The starting design is a nanobody directed at a DUF3892 domain-containing protein from Chloroflexota.

Target: MAKKFDGVIEAVRYKNGQITIVRAFERRGATFSDRVLLDRKEFLERLKKGQRYVIGKRTELLASTFEVQEKSVQVLEQNGGEIISTRPDADHDELEQAPVF

Starting nanobody: QVQLQESGGGLVQAGGSLRLSCAASGRTFRIRAMGWFRQAPGKEREFVATVTLSSGRTVYADFVKGRFTLSRDNAKNMVYLQMNSLKPEDTAVYYCGASRLYRLQDGPGGVHYWGQGTQVTVSS

Backbone model:
């Protein structure tokens, strides 16, 4: 991937159609964290600050350590609230290709 | 329900400068990001510069590298593109785009509202 990412979402949890928790790896300088759980508020704060998250999985066999999708996670306004999705035309929360846990 | 009006395009000699303006009207409370895109004849529309309206965070395409500056006036729902050191390859129709996305980058796919475009022509 040509663009740098700040985090990788390996799995997502929904409740009532909304993302409530993501399980992620977050950049820490030259390395990435171990798995962290981010609730919706924490995840939105990171995304709104401009941090780039992609869907993917950690591999231990390569120097990059991740196999990732190219599209980044986005936040958009709808009806006074936020929608979290990889699609700019989304009308509901959805991280397509992220396993649910 | 958002209208965008560009202005400031024109003909300029290489090395010159232009300042583009974009005014947003209508349901502007929905807009979270605005920016500039351009399209040369026979090419796809490409990202130039964007700003997240809540934070002022700006992102520029690699080819801009210091020559263009995006600024904003949130009170007037305006964004501006100051274009300096213009080159003939900057010749294109420049479009203002606005989005409900909090971060608008990586091409025109995230733009929800477009202006009509303003022609910028840079002669050698």
């Amino acid at each position: 991937m040509a663009k740098k990412f700040d985090g990788v979402i390996e799995a997502v949890r929904y409740k009532n159609g909304q993302i409530t928790i993501v399980r992620a790896f977050e950049r820490r300088g030259a390395t990435f964290s171990d798995r962290v759980l981010l609730d919706r508020k924490e995840f939105l704060e990171r995304l709104k600050k401009g941090q780039r998250y992609v869907i993917g999985k950690r591999t231990e066999l390569l120097a990059s350590t991740f196999e990732v999708q190219e599209k980044s996670v986005q936040v958009l306004e709808q009806n006074g609230g936020e929608i979290i999705s990889t699609r700019p035309d989304a009308d509901h929360d959805e991280l397509e290709q992220a396993p649910v846990f | 329900q958002v209208q965008l009006q560009e202005s400031g395009g024109g003909l300029v000699q290489a090395g010159g400068s232009l300042r583009l303006s974009c005014a947003a009207s209508g349901r502007t409370f929905r807009i979270r990001a605005m920016g500039w895109f351009r399209q040369a004849p026979g090419k796809e529309r490409e990202f130039v510069a964007t700003v997240t309206l809540s934070s002022g965070r700006t992102v520029y395409a690699d080819f801009v590298k210091g020559r263009f500056t995006l600024s904003r006036d949130n009170a007037k729902n305006m964004v501006y593109l100051q274009m300096n050191s213009l080159k003939p390859e900057d010749t294109a129709v420049y479009y203002c785009g606005a989005s409900r996305l909090y971060r608008l980058q990586d091409g025109p796919g995230g733009v929800h509202y477009w202006g009509q475009g303003t022609q910028v022509t840079v002669s050698s």

Residues are numbered sequentially along each chain, without an antibody numbering scheme. All structures here are computed, and each change in binding is a prediction that no experiment has checked.

The binder lays its CDR3 loop along the target strand running from Gln74 to Glu77. Binder residues Arg100, Leu101 and Tyr102 pack against this strand, with Arg100 and Tyr102 also making backbone hydrogen bonds to it. From CDR1, Arg30 forms a salt bridge with target Glu77, and Arg32 rests against the same residue. Further along CDR3, Arg103 hydrogen-bonds to target Ser72 but lies near the like-charged Arg52, while Asp106 pairs with target Lys3. Every replacement below is in the binder, and each variant is built on and compared with the running best.

The first variant combines Leu101→Met with Asp106→Gln, and predicted affinity is essentially unchanged. Methionine keeps leucine's packing on target Gln74 and Leu76 but misses Pro88, and neutral glutamine gives up the salt bridge to Lys3. New hydrogen bonds from binder Arg100 and Tyr102 may compensate. The starting design remains the running best.

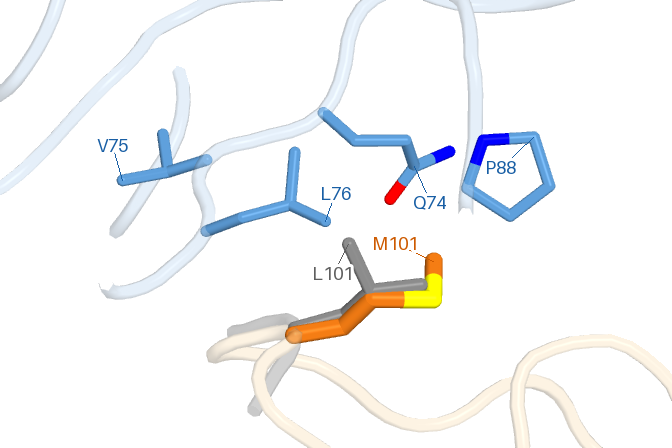
Leu101→Met near target Gln74, Leu76 and Pro88, with the old side chain gray, the new one orange and target residues blue. Dashes in these pictures mark polar contacts in a single prediction; a bond that most other predictions lack is treated as absent in the text.

Arg30→Lys also leaves predicted binding about level. Lysine keeps the positive charge but only grazes target Glu77, so the salt bridge appears to contribute little in this pose. The replacement is not kept.

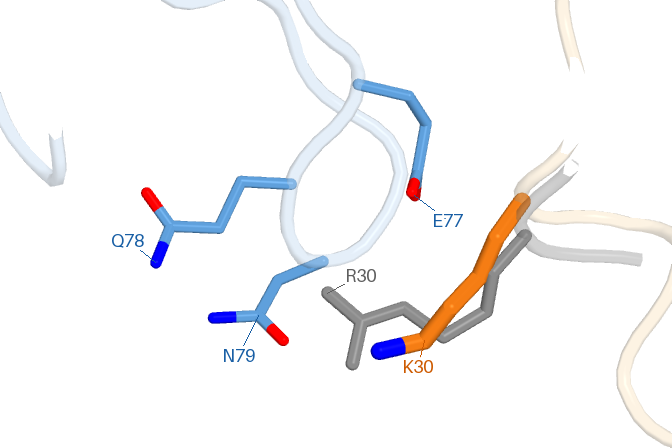
Arg30→Lys beside target Glu77, Gln78 and Asn79.

Ser54→Asn with Arg100→Lys is predicted to bind more tightly, and becomes the running best. In CDR2, Ser54 has no lasting contact, whereas asparagine hydrogen-bonds to the backbone of target Lys48. Lys100 lets go of Leu76 and Glu77, and the binder shifts. Its Thr52 now packs on target Lys49 and Gly50, and Arg32 takes over the Glu77 salt bridge from Arg30. The new seating plausibly explains the gain, though neither replacement can be credited alone.

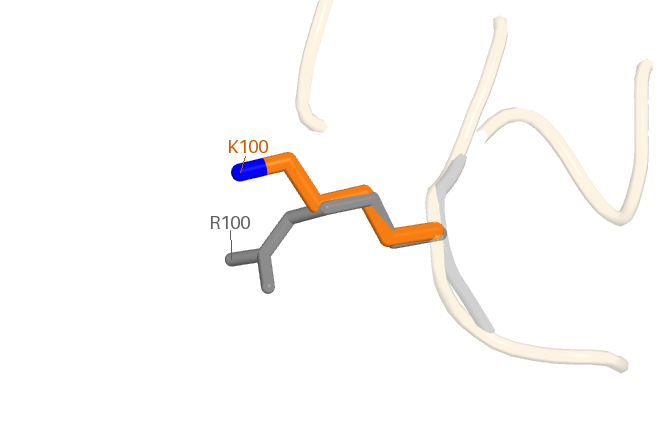
Arg100→Lys, with the old binder laid onto the new pose and no target residue near enough to draw.

Asp106→Pro brings a large predicted loss. In the shifted pose, Asp106 makes a backbone hydrogen bond to target Lys3, a salt bridge with Arg52, and hydrogen bonds to Ser72 and Gln74. Proline has no polar side chain to sustain this network, and it constrains the loop. The variant has no reliable pose, so this explanation is inferred from the old contacts.

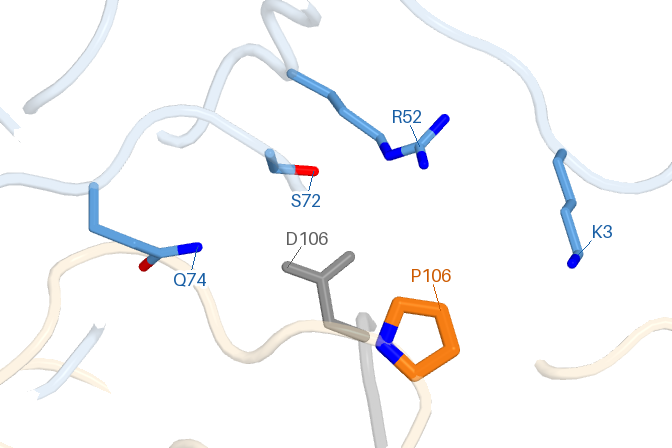
Asp106→Pro among target Lys3, Arg52, Ser72 and Gln74.

With Thr52→Asp and Asp106→Thr, predicted affinity decreases sharply, and the binder cannot be placed with confidence. The first replacement puts a charge where threonine packs on target Lys49 and Gly50, and the second removes the charge facing Arg52. Either could be responsible.

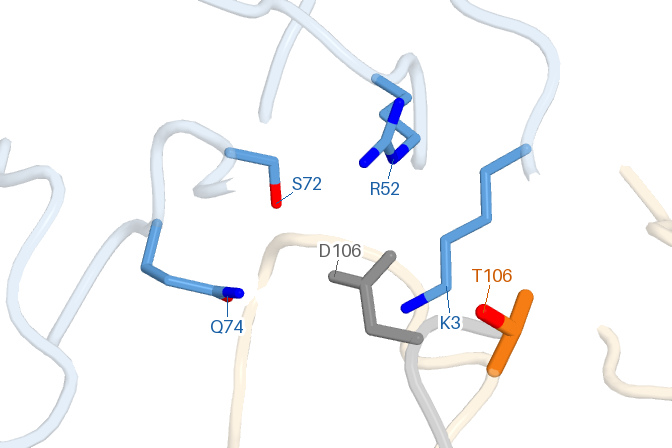
Asp106→Thr, laid onto the earlier pose, near target Lys3, Arg52, Ser72 and Gln74.

Arg32→Asn plus Ser55→Pro is predicted to diminish binding greatly, leaving the pose uncertain. Asparagine cannot reproduce the salt bridge to target Glu77. Ser55 packs on target Lys49 and hydrogen-bonds to its backbone, and proline has no hydrogen-bond donor to offer. Both CDR1 and CDR2 may therefore lose their hold.

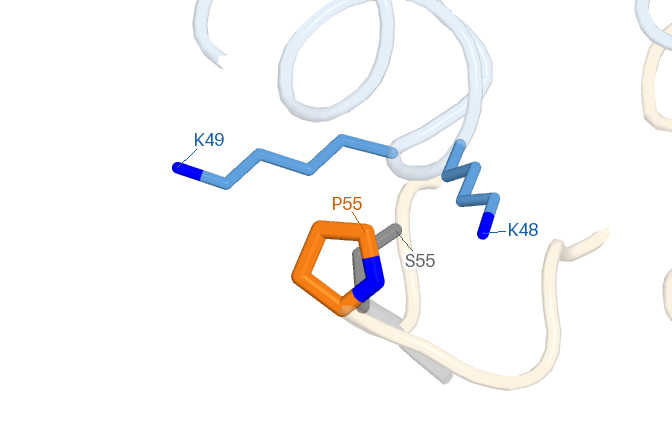
Ser55→Pro, laid onto the earlier pose, beside target Lys48 and Lys49.

A variant carrying Arg30→Phe and Ser55→Tyr is predicted to bind far more weakly. Phenylalanine's ring cannot supply Arg30's hydrogen bond to the backbone of target Glu77, and tyrosine may be too bulky for serine's place against Lys49. No dependable structure emerges to separate these possibilities.

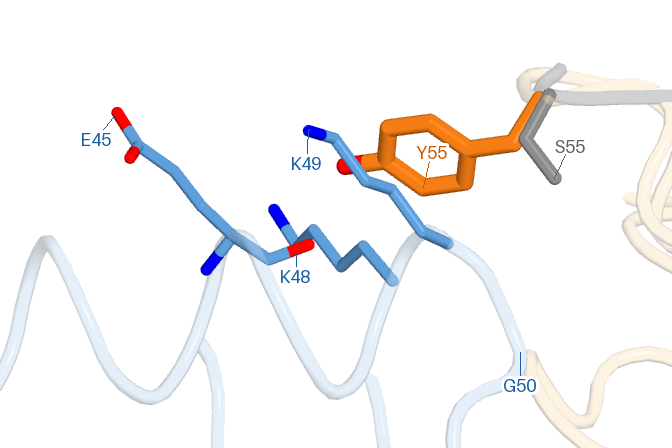
Ser55→Tyr, laid onto the earlier pose, near target Glu45, Lys48, Lys49 and Gly50.

Arg32→Ile alone gives a large predicted loss, with no well-defined complex. A short hydrocarbon replaces the long, positive partner of target Glu77. Because nothing else changes, this is more direct evidence that the shifted pose relies on that salt bridge.

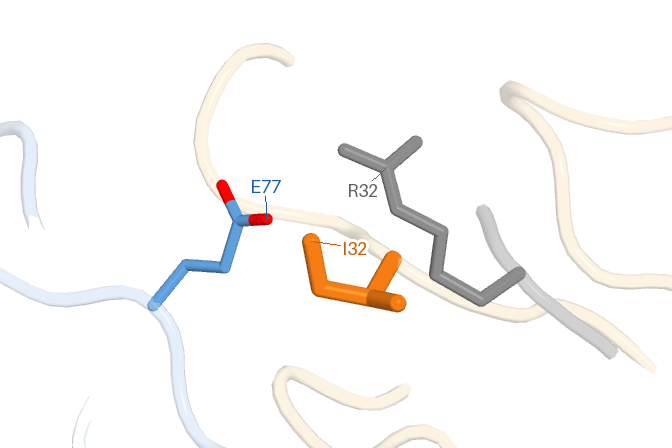
Arg32→Ile opposite target Glu77.

For Ser55→Arg, predicted affinity decreases steeply and the placement becomes unreliable. Serine fits close against the backbone of target Lys49. Arginine probably needs more room, and it also brings positive charge toward a lysine.

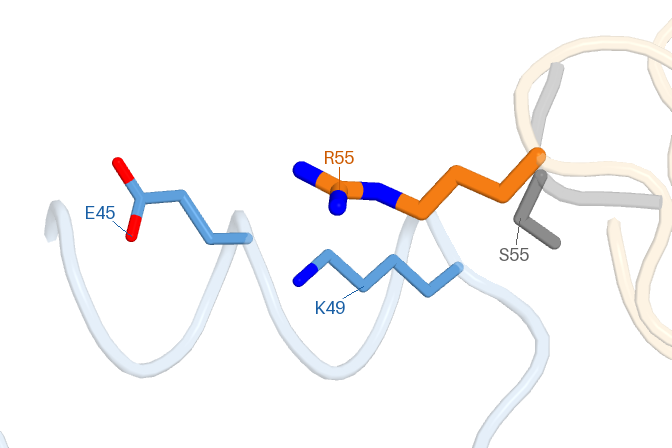
Ser55→Arg, laid onto the earlier pose, near target Glu45 and Lys49.

Tyr102→Pro is predicted to diminish binding severely. Tyrosine spans two parts of the target, packing on helical Lys48 and on strand residues Val75 and Glu77, and it also hydrogen-bonds to Glu77. Proline has neither the reach nor the hydroxyl, which may be why no convincing pose is found.

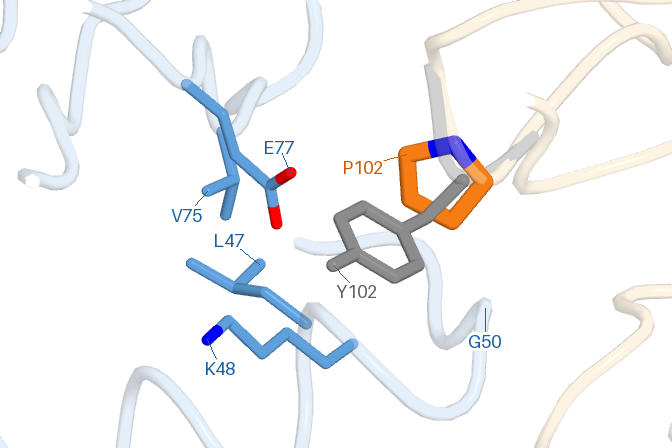
Tyr102→Pro, laid onto the earlier pose, near target Lys48, Val75 and Glu77.

Pairing Thr52→Ile with Asp106→Glu produces a large predicted loss and an unresolved pose. Isoleucine swaps a hydroxyl for extra bulk against target Lys49 and Gly50. Glutamate keeps its charge but carries it one carbon further out, possibly misaligning the bonds to Ser72 and Gln74. The two effects cannot be untangled.

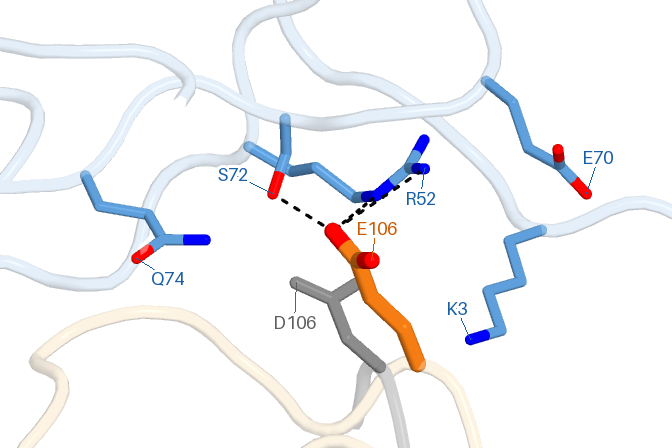
Asp106→Glu among target Lys3, Arg52, Ser72 and Gln74.

The Ser55→Asn variant is predicted to bind much more weakly, again without a trustworthy pose. Asparagine is neutral, can hydrogen-bond and is only modestly larger. Polarity alone thus seems insufficient next to target Lys49, where serine's size and geometry probably matter.

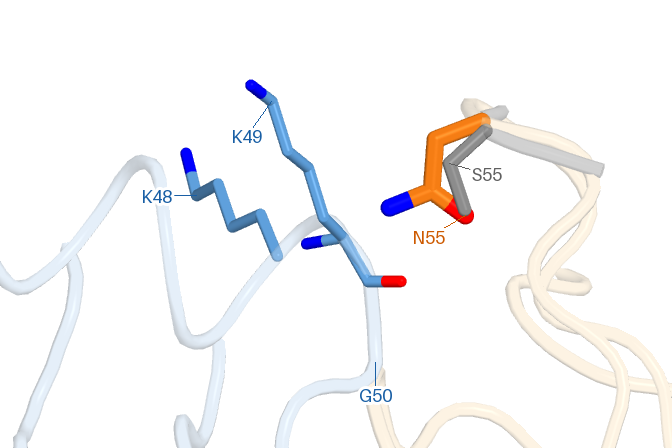
Ser55→Asn, laid onto the earlier pose, beside target Lys48, Lys49 and Gly50.

When Ser55→Asp accompanies Arg103→Glu, predicted affinity decreases. Asp55 loses serine's hold on target Lys49 and just brushes Lys48. Arg103 packs on target Gly50 and Arg52 and hydrogen-bonds to Ser72 and the backbones of Gln51 and Val73, whereas glutamate retains only a faint contact with Gly50. The binder moves, also breaking the salt bridge from its Arg57 to target Asp6. Acids look attractive for this basic patch, but neither forms a salt bridge here.

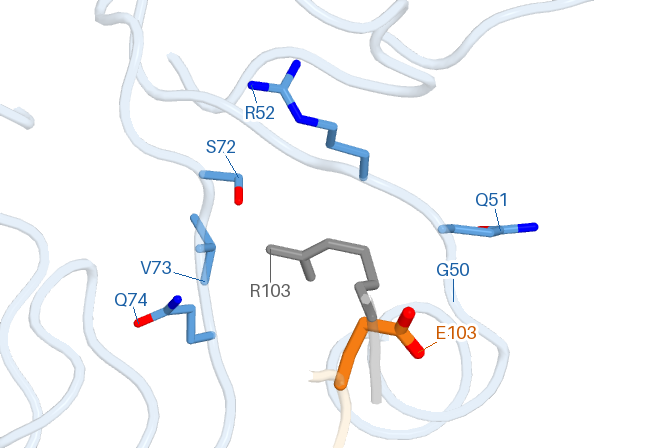
Arg103→Glu near target Gly50, Gln51, Arg52, Ser72 and Val73.

Leu101→Ile together with Arg103→Tyr gives a predicted loss. Isoleucine packs on target Gln74, which leucine only skims in this pose. Tyrosine packs on Arg52 and Ser72 and hydrogen-bonds to Arg52, but lacks arginine's bonds to the target backbone. Those lost bonds may outweigh the new contacts, although isoleucine could also contribute.

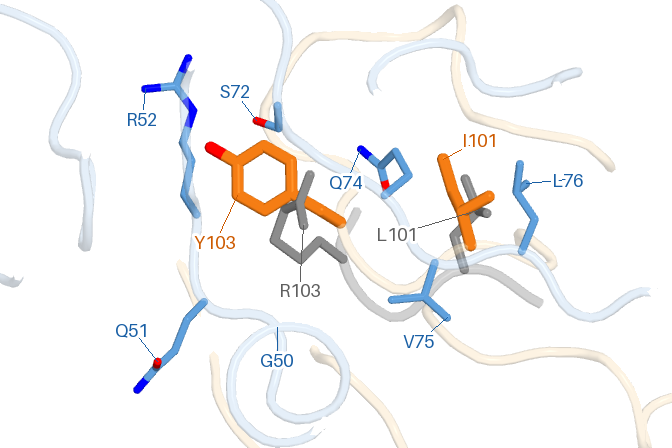
Leu101→Ile and Arg103→Tyr near target Arg52, Ser72, Gln74 and Leu76.

Tyr102→Val leads to a large predicted loss, and the docking is doubtful. Valine keeps hydrophobic character without proline's backbone restriction. That both fare poorly suggests the site needs tyrosine's long ring across target Lys48 and Val75, its hydrogen bond to Glu77, or both.

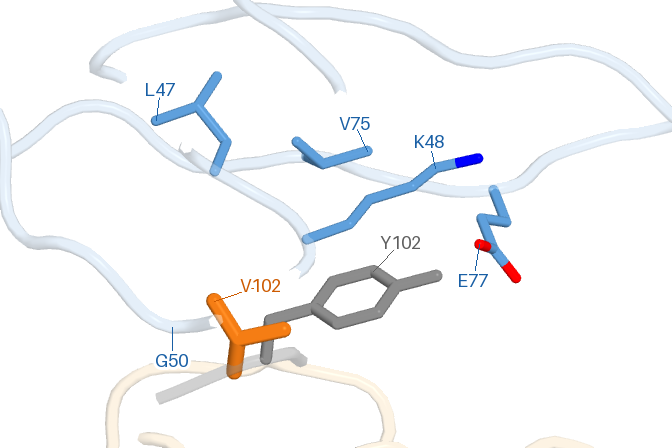
Tyr102→Val, laid onto the earlier pose, near target Lys48, Val75 and Glu77.

Combining Arg32→Tyr and Asp106→Ser is predicted to diminish binding drastically, with no settled pose. Both new side chains can hydrogen-bond, but neither is charged, so the salt bridges to target Glu77 and Arg52 cannot form. Their separate costs are unknown.

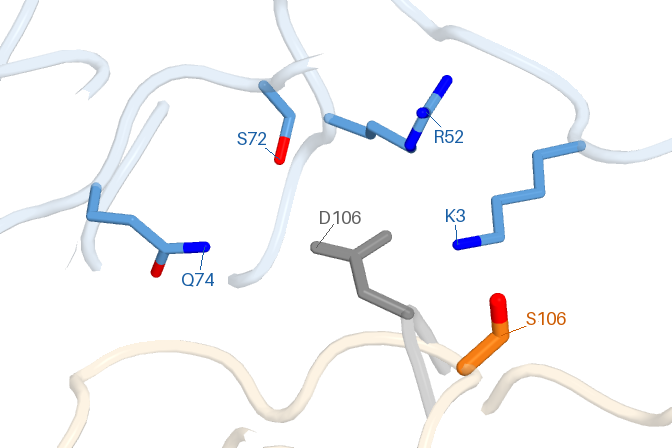
Asp106→Ser, laid onto the earlier pose, near target Lys3, Arg52, Ser72 and Gln74.

With Asn54→Trp, the binder is predicted to bind far more weakly, and its position is unclear. Asparagine's compact amide bonds to the backbone of target Lys48 at the end of a helix. A broad indole probably cannot make that bond without displacing CDR2.

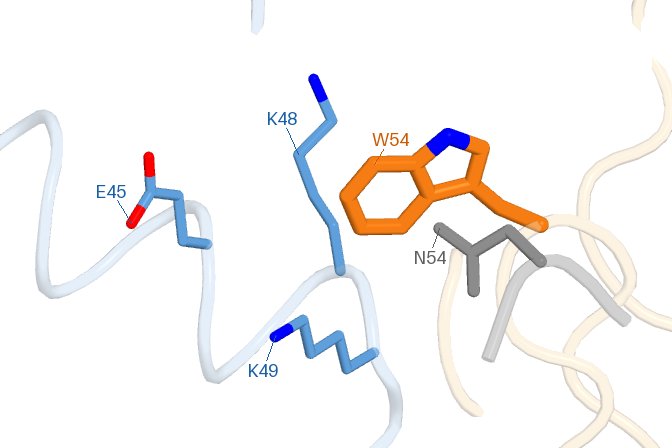
Asn54→Trp beside target Glu45, Lys48 and Lys49.

Phe29→Ser with Arg103→Asn yields a large predicted gain and becomes the running best. Neither residue at position 29, in CDR1, holds a steady contact with the target. Asn103 gives up arginine's hydrogen bonds but still packs on target Arg52. Meanwhile, binder Leu101 settles on Gln74, and binder Gln105 packs on Arg52 and bonds to the backbone of Lys4. A small, neutral side chain may relieve repulsion from Arg52 and let CDR3 fit better, where glutamate or tyrosine might not. An indirect effect of Ser29 remains possible.

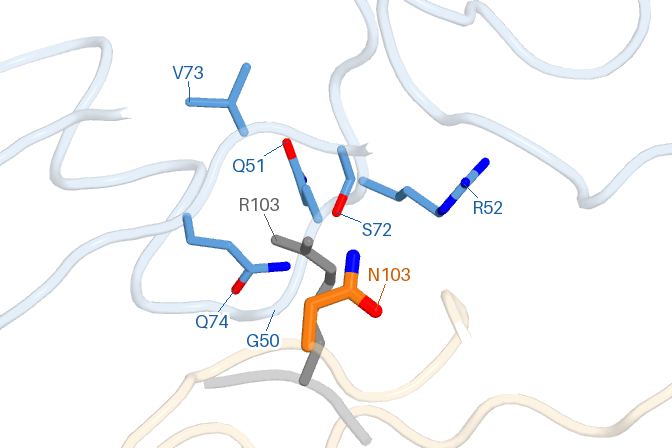
Arg103→Asn near target Gly50, Arg52, Ser72, Val73 and Gln74.

Gln105→Tyr is predicted to boost binding, and is carried forward. Tyrosine trades the hydrogen bond to the backbone of target Lys4 for one to the backbone of Gly50, and packs on both Gly50 and Arg52. Aromatic rings lie well against arginine and against the backbone that glycine leaves exposed, which may explain the gain. Binder Asn103 adds hydrogen bonds to Gln74 and the Val73 backbone, while Asp106 loses its Arg52 salt bridge but packs on Lys71.

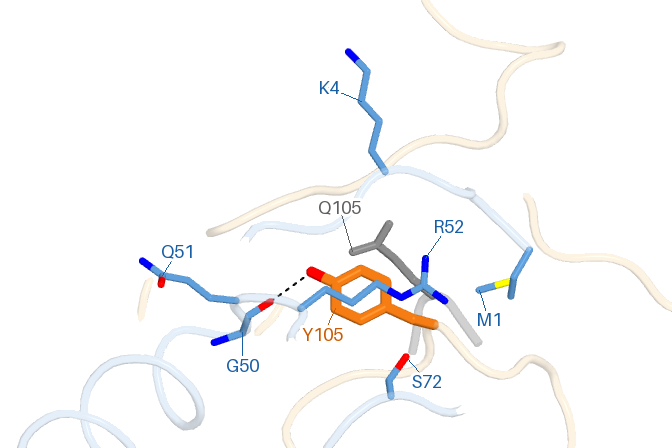
Gln105→Tyr near target Lys4, Gly50 and Arg52.

This variant is the best overall, carrying Phe29→Ser, Ser54→Asn, Arg100→Lys, Arg103→Asn and Gln105→Tyr. It is predicted to bind much more tightly than the starting design, and its interface is modelled with confidence.

Final nanobody: QVQLQESGGGLVQAGGSLRLSCAASGRTSRIRAMGWFRQAPGKEREFVATVTLNSGRTVYADFVKGRFTLSRDNAKNMVYLQMNSLKPEDTAVYYCGASKLYNLYDGPGGVHYWGQGTQVTVSS

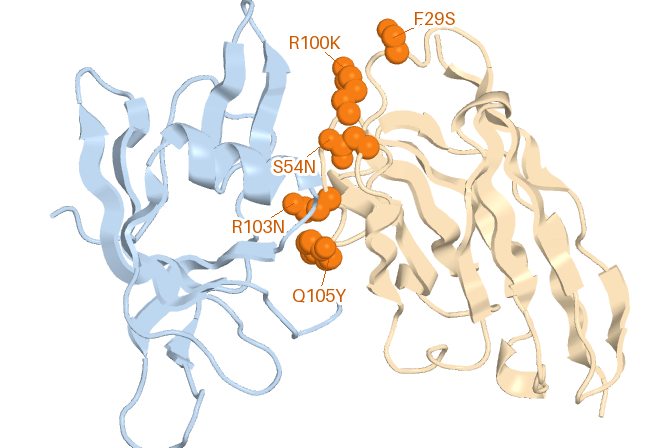
The final complex, with the target pale blue, the binder pale orange and side chains that differ from the start as orange spheres.

For this target, the predictions favor a binder that holds both the Lys48–Gly50 helix end and the Gln74–Glu77 strand. At the helix end, they favor compact polar residues in CDR2: Asn54 and Ser55 for backbone hydrogen bonds and, less certainly, Thr52 for packing, with Arg57 pairing with target Asp6. Along the strand, they favor Leu101 for packing, Tyr102 to span both surfaces, and a positive Arg32 facing target Glu77. Around target Arg52 and Ser72, they favor aromatic Tyr105, a short, hydrogen-bonding Asp106 and, on paired evidence only, a small, neutral Asn103.

In this pose, the predictions argue against extra bulk at binder positions 54 and 55, shrinking Tyr102, removing the charge at 32, proline at 106, and adding acids simply because the target surface is basic.